# Reading a nanobody interface, side chain by side chain

The target was a bacterial HTH iclR-type domain-containing protein, possibly just one domain of it: MSNGCVTPDGRLSDRALMLLKLLKERGKLTDTDIAELTQRPLFQVRSSLRELTNAGFLKQDGNYYLLTEKAEEAILQT

The starting binder was a nanobody (VHH): EVQLVESGGGLVQAGGSLRLFCAASGFTFRIWHMAWLRQAPGKRREWVATIKYDGKTKYADSVKDRFTISRDNAKNTVSLQMNSLKPEDTAIYFCARLLFLEDPLYEEGYSYWGQGTQVTVSS

Predicted structure:
């Protein structure tokens, strides 16, 4: 069972795609906003955000997270 | 702890106006989309209007140009100004919260916590 943002077959998990789509629709969000909107514990949200940022899907502007072009392309391929 | 409380309903003659209010609490209002839906006796709940987190609006064809949805993020309220009311507008009106802008005919995206407010339009 995968708890990360990438499934064993190398694709973004449904949870990760939902998070990317949420950011696309809202523009930018803080970690606490994402936790509220997804109804997930903040520590899990922060772990997901760190993983997606390190993988090049997200960037930060202050306390806000935003999509990169890599993330925009990933959303379009699904 | 999430609460949506509807008010402002009543009895009005055809051609009249009413303003509905929805008081929200227990969540970060500014980041959620909000909507009004209505249910007439014996009918399915029907979408009326949506206002996005950023204030952009959408309306059902049946109420377009007669109803106006608005939000006040400082007061955590959604309002529905209803003008030129018709008997077919008679229904219980519900305030709802949305995560994503989905097809307005599907109820899956709406979350309701209030009892609604009755609007009755007499001819």

The site was mostly helical, mixing the target's hydrophobic M18, L22 and L37 with its charged K21, E25, R26, D33 and E36, while Q39 sat in a nearby loop. All three of the nanobody's binding loops, CDR1 to CDR3, reached this surface. Residues are numbered sequentially along each chain, not by an antibody scheme, and every substitution was in the binder.

All structures and binding effects here are predictions, not measurements, and may be mistaken.

## CDR3 and the surface from L22 to Q39

The first variant carried S111D in CDR3, and what this did to predicted binding was strengthen it greatly. Neither serine nor aspartate kept a steady contact with the target, and binder H33 lost a hydrogen bond to target R26, so the contacts did not explain the gain. This variant became the current lead.

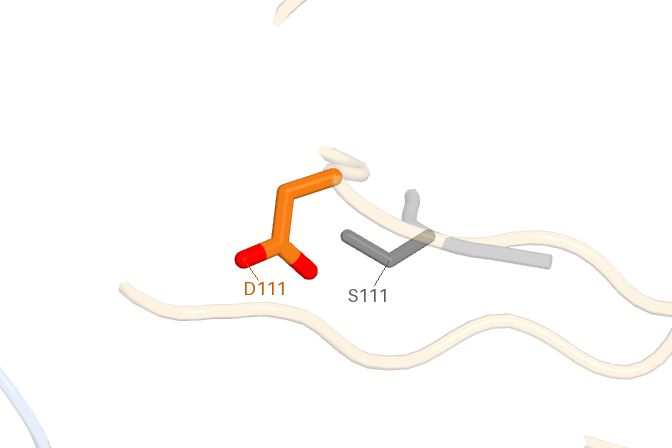
Close-up of S111D, with the old side chain gray and the new one orange; target residues, blue in other close-ups, are too distant to be drawn. In every panel, a dashed line is a polar contact in that particular model; the description keeps to bonds found in a majority of the models.

By the model's reckoning, adding F100P in CDR3 made a stronger binder than the current lead. Phenylalanine had rested against target M18, K21, L22 and E25, whereas proline settled on L22 and L37. Binder L99 lost contacts, but W32 gained packing against target E36, and binder L101 against target K21. Proline restricts the backbone, so it may have reseated the loop. The lead now carried D111 and P100.

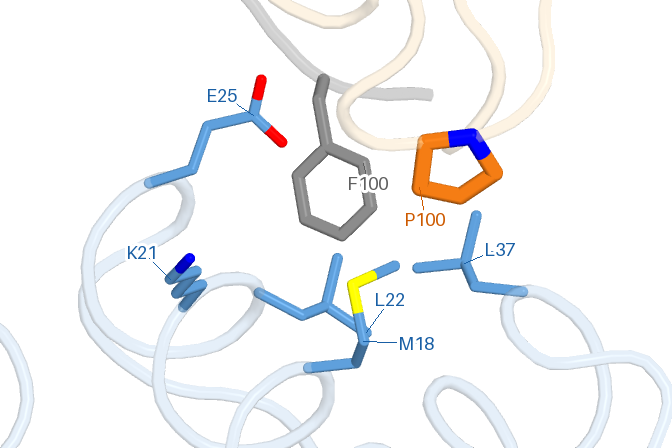
F100P with target M18, K21, L22, E25 and L37.

For P100N with D111G, the model expected binding to fall sharply. Asparagine gave up proline's packing on target L22 and L37, and glycine lost a hydrogen bond to target Q39 that D111 made in the current lead. A new salt bridge from binder K52 to target E25 apparently could not compensate. Either substitution could have driven the drop.

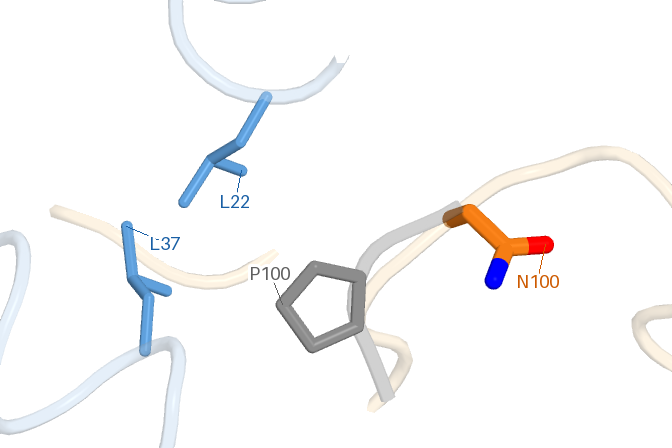
P100N beside target L22 and L37.

Following R97N, at the base of CDR3, the modelled complex was less stable. Arginine had only grazed target Q39, and asparagine made no lasting contact. So faint an interaction hardly explained the loss; the arginine may also have supported the loop.

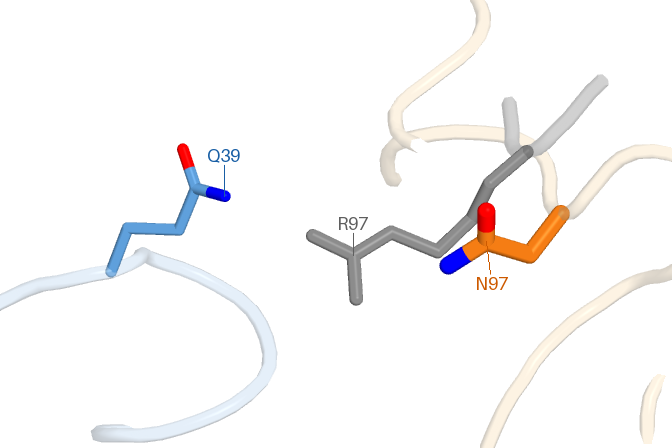
R97N near target Q39.

## The three loops across the helical face

With F27Q in CDR1, predicted binding strength seemed about level with the current lead's. Both side chains just brushed target E36, suggesting that the aromatic ring added little to the interface. The lead kept F27.

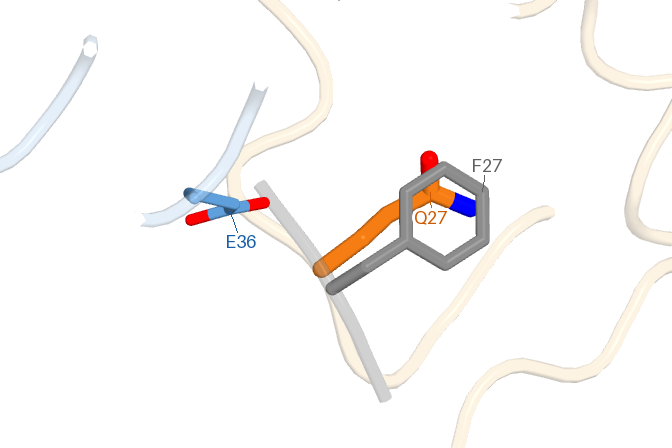
F27Q next to target E36.

The next variant paired H33Y in CDR1 with D111T in CDR3, and what they did to computed binding was weaken it greatly. Tyrosine preserved histidine's hydrogen bond to target E25, while threonine lost aspartate's bond to target Q39. That pointed toward position 111, although the larger ring at 33 could also have had a cost.

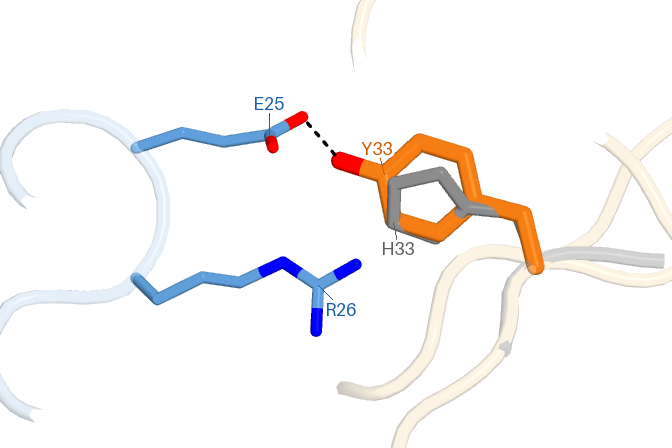
H33Y with target E25 and R26.

By the model's reckoning, the variant with W32F in CDR1 and Y53V in CDR2 was a weaker binder than the current lead. Phenylalanine still lay against target E36 and L37, but it lacked the ring NH that lets tryptophan donate a hydrogen bond, and the bond to E36 disappeared. Valine, like tyrosine, touched target R26. The missing bond and the smaller side chains were both plausible causes.

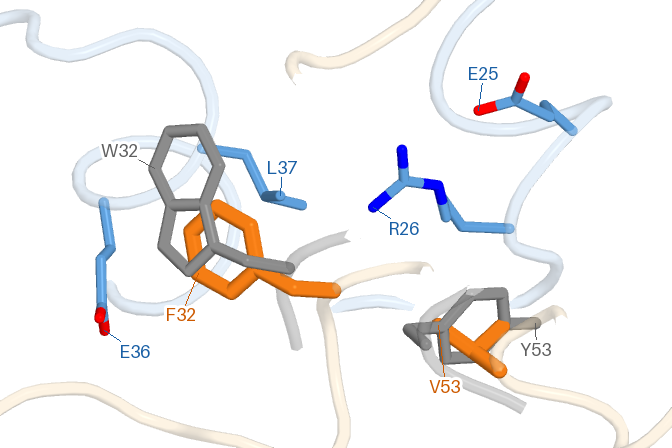
W32F and Y53V with target E25, R26, E36 and L37.

For D111Y alone, the model expected binding to fall steeply. The hydrogen bond from this CDR3 position to target Q39 vanished, and tyrosine found no other partner. This isolated a preference for aspartate, perhaps reflecting its ability to accept that bond, its negative charge, or both.

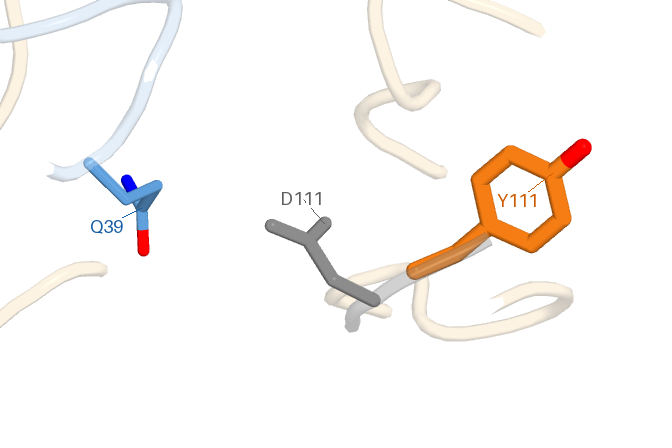
D111Y near target Q39.

Following T28Y and I31H, both in CDR1, the predicted complex was much less stable. Their backbone hydrogen bonds survived, but tyrosine lost threonine's side-chain bond to target E36. Histidine leaned only on target D33, where isoleucine had also covered E36 and L37. Keeping the backbone bonds was apparently not enough.

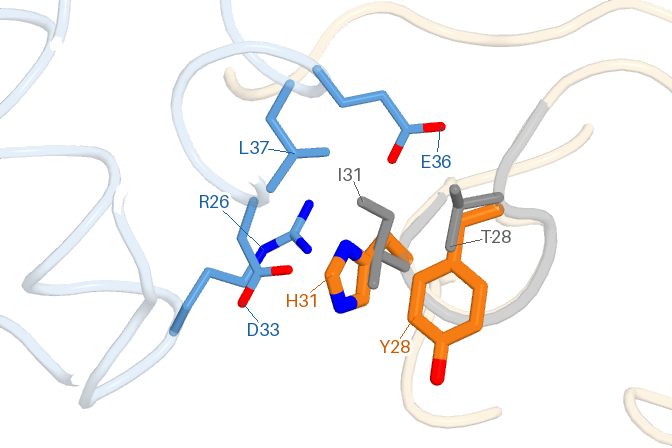
T28Y and I31H among target R26, D33, E36 and L37.

With W32Q in CDR1 and P100V in CDR3, computed binding strength seemed far lower than for the current lead. Glutamine traded tryptophan's hold on target E36 and L37 for a hydrogen bond to the L37 backbone, and valine met target M18, K21 and L22 instead of L22 and L37. The whole nanobody shifted, gaining some contacts but losing others, including the backbone bond from its T28 to target E36. Packing around target L37 may have helped set the binder's orientation.

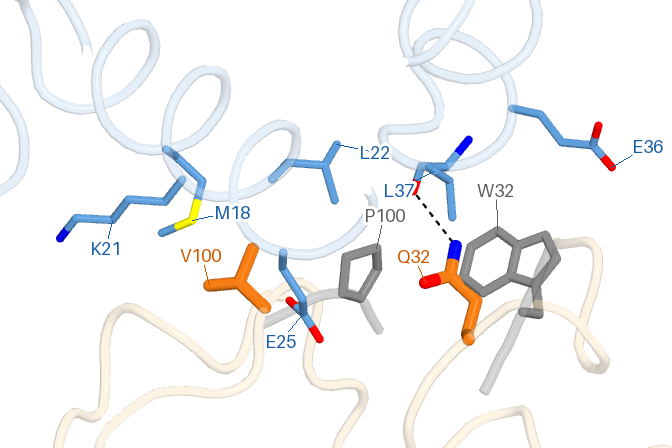
W32Q and P100V with target M18, K21, L22, E25, E36 and L37.

## The base of CDR3, near Q39

What R97Q did to predicted binding was weaken it severely. Like asparagine, glutamine lost arginine's glancing touch on target Q39. Both amides also removed a positive charge, but the contacts did not reveal why glutamine cost more.

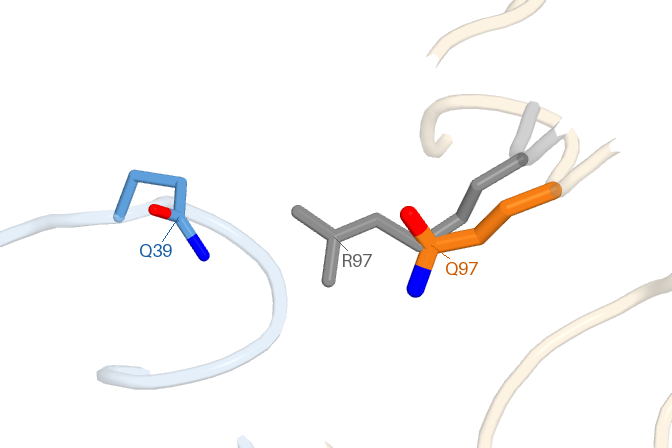
R97Q beside target Q39.

By the model's reckoning, the Y112N variant was about as good a binder as the current lead. Neither side chain engaged the target steadily, which fitted a tolerant position, even though it directly followed binder D111. The lead retained Y112.

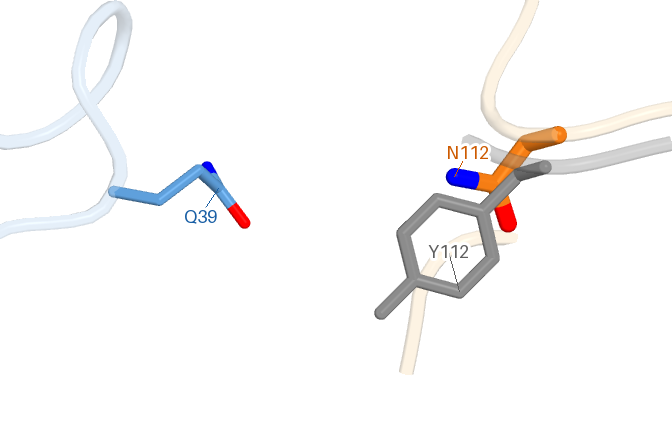
Y112N with target Q39.

## CDR1 and CDR2, from E25 to L37

For I31K with W32H in CDR1, the model expected binding to fall. Lysine formed a salt bridge with target D33 but gave up isoleucine's packing on E36 and L37. Histidine stayed against those two target residues without tryptophan's hydrogen bond. Elsewhere, binder K52 and Y53 gained polar contacts with target E25 as binder L101 lost its packing there. The new interactions apparently did not repay the losses.

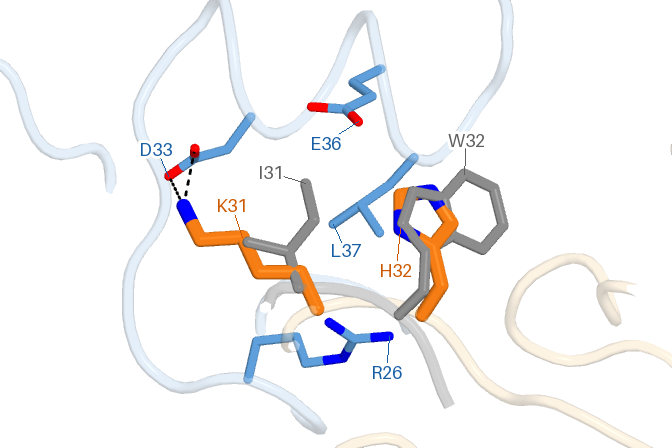
I31K and W32H with target R26, D33, E36 and L37.

Following I31T in CDR1 and Y53G in CDR2, the modelled complex was far less stable. Threonine kept the backbone bond to target R26 but none of isoleucine's packing on D33, E36 and L37. Glycine left nothing where tyrosine had rested on target R26. Both removed contact surface, and their shares of the loss could not be separated.

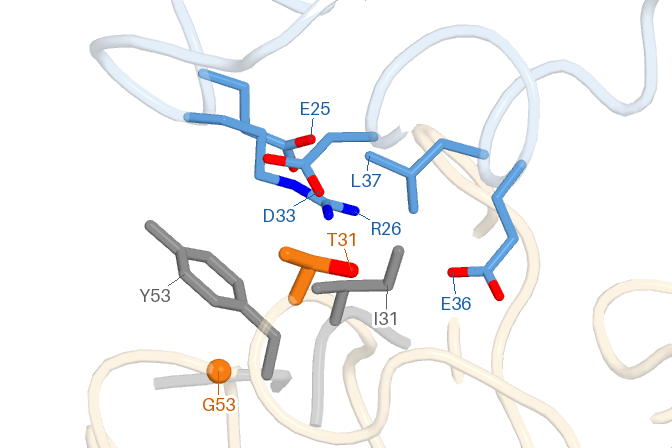
I31T and Y53G with target E25, R26, D33, E36 and L37.

Predicted binding strength for the W32Y variant seemed lower than for the current lead. Tyrosine reproduced both the hydrogen bond to target E36 and the packing on E36 and L37, so the contacts alone gave no explanation. Tryptophan's broader ring may simply have fitted more closely.

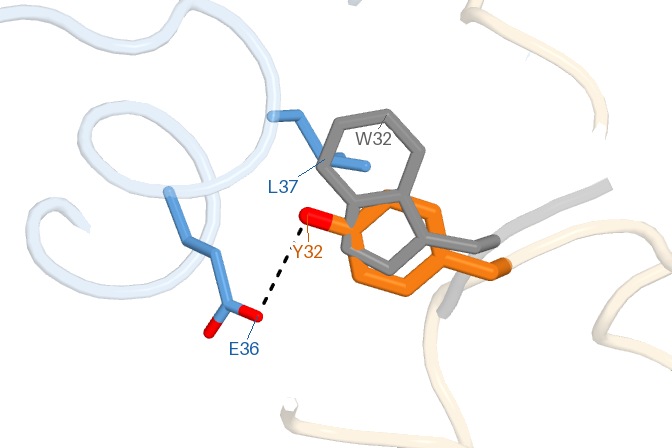
W32Y against target E36 and L37.

At the same position, what W32V did to computed binding was weaken it greatly. Valine lost target E36 altogether and only skimmed L37. Together with the milder loss for tyrosine, this suggested that the position needed a large, flat side chain to span both target residues.

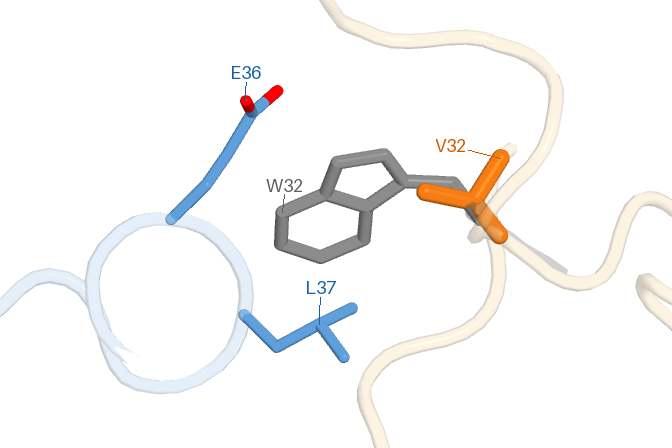
W32V with target E36 and L37.

By the model's reckoning, the variant combining H33S in CDR1 with Y53W in CDR2 was a stronger binder than the current lead. Serine dropped histidine's hydrogen bond to target E25, while tryptophan spread over target E25 and R26, where tyrosine had covered only R26. Charged side chains have carbon stems that a broad ring can rest on, and the small serine may have made room for it. Neither substitution was tried alone, and both joined the lead.

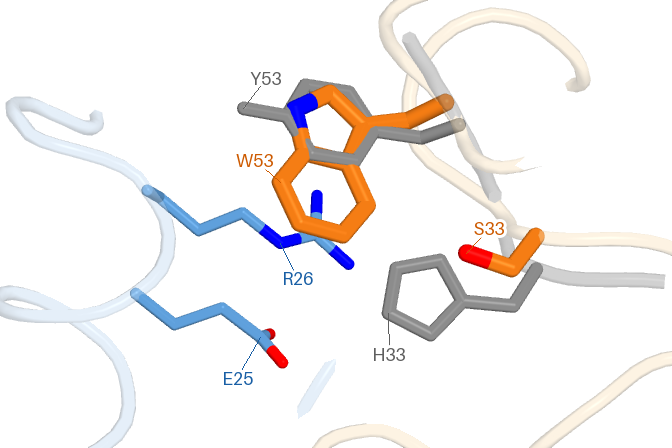
H33S and Y53W beside target E25 and R26.

## Around E36 and Q39

For T28K with I31Y in CDR1, the model expected binding to fall a long way. Lysine gained a salt bridge to target D33 and lay against E36, but lost threonine's side-chain hydrogen bond there. Tyrosine kept the packing on target D33 without isoleucine's reach to E36 and L37. Binder W32 picked up target Q39, while binder L101 let go of target L22. Once again, an added charge pair did not appear to offset the contacts lost.

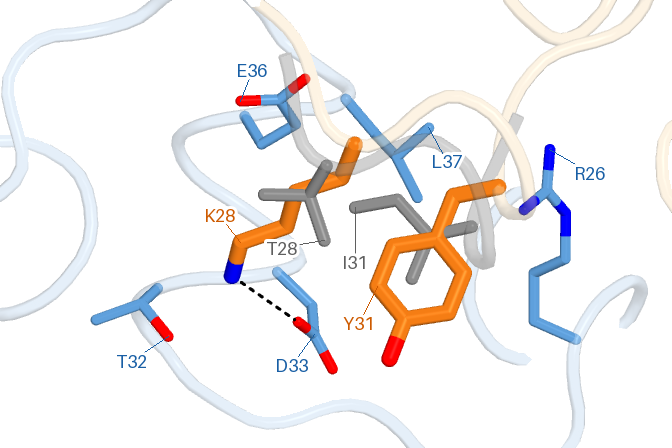
T28K and I31Y with target R26, T32, D33, E36 and L37.

Following R97L in CDR3, the predicted complex was less stable. Leucine also lost the faint contact with target Q39. Neither a hydrophobic side chain nor an amide had matched arginine, hinting at a role in charge or loop structure that the contacts did not show.

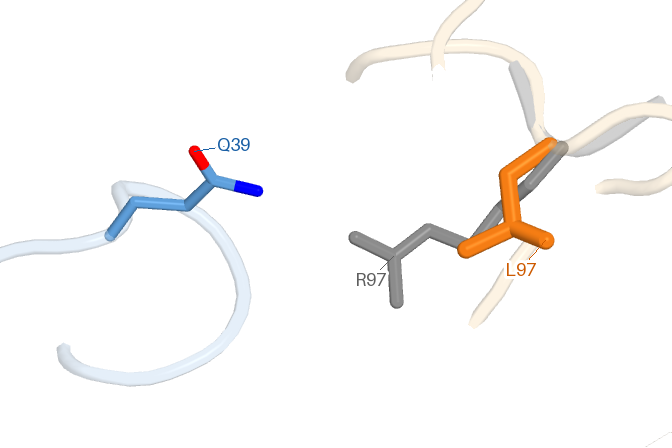
R97L near target Q39.

## The whole interface

The best design in the series carried H33S, Y53W, F100P and S111D, and was predicted to bind far better than the start, with a confidently modelled interface.

Its sequence was: EVQLVESGGGLVQAGGSLRLFCAASGFTFRIWSMAWLRQAPGKRREWVATIKWDGKTKYADSVKDRFTISRDNAKNTVSLQMNSLKPEDTAIYFCARLLPLEDPLYEEGYDYWGQGTQVTVSS

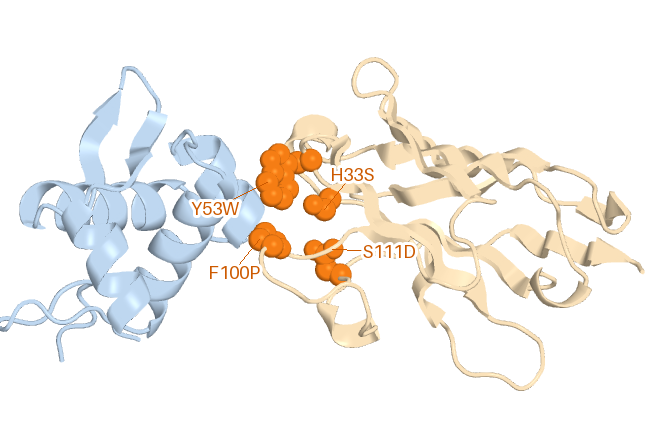
The final complex, with the target pale blue, the binder pale orange and the side chains that differ from the start shown as orange spheres.

The predictions favored a CDR1 fitted closely to target D33, E36 and L37. On the binder, that meant a small hydroxyl-bearing T28 bonded to target E36, a branched hydrophobic I31 across all three residues, and a broad W32 that both packed and donated a hydrogen bond. Binder R30 added a salt bridge to target D33, though it was never varied.

In CDR2, they favored tryptophan at 53 over target E25 and R26, in combination with serine at binder position 33. In CDR3, they favored a compact proline at 100 against target L22 and L37, with the unvaried, hydrophobic L101 covering target K21, L22 and E25. Aspartate at binder position 111 and arginine at 97 mattered more than their sparse contacts suggested, whereas positions 27 and 112 each tolerated the one polar replacement tried.

By these predictions, the things to avoid were shrinking binder W32, replacing D111 or R97, and making combined changes that gave up packing around target L37, even in exchange for a new salt bridge.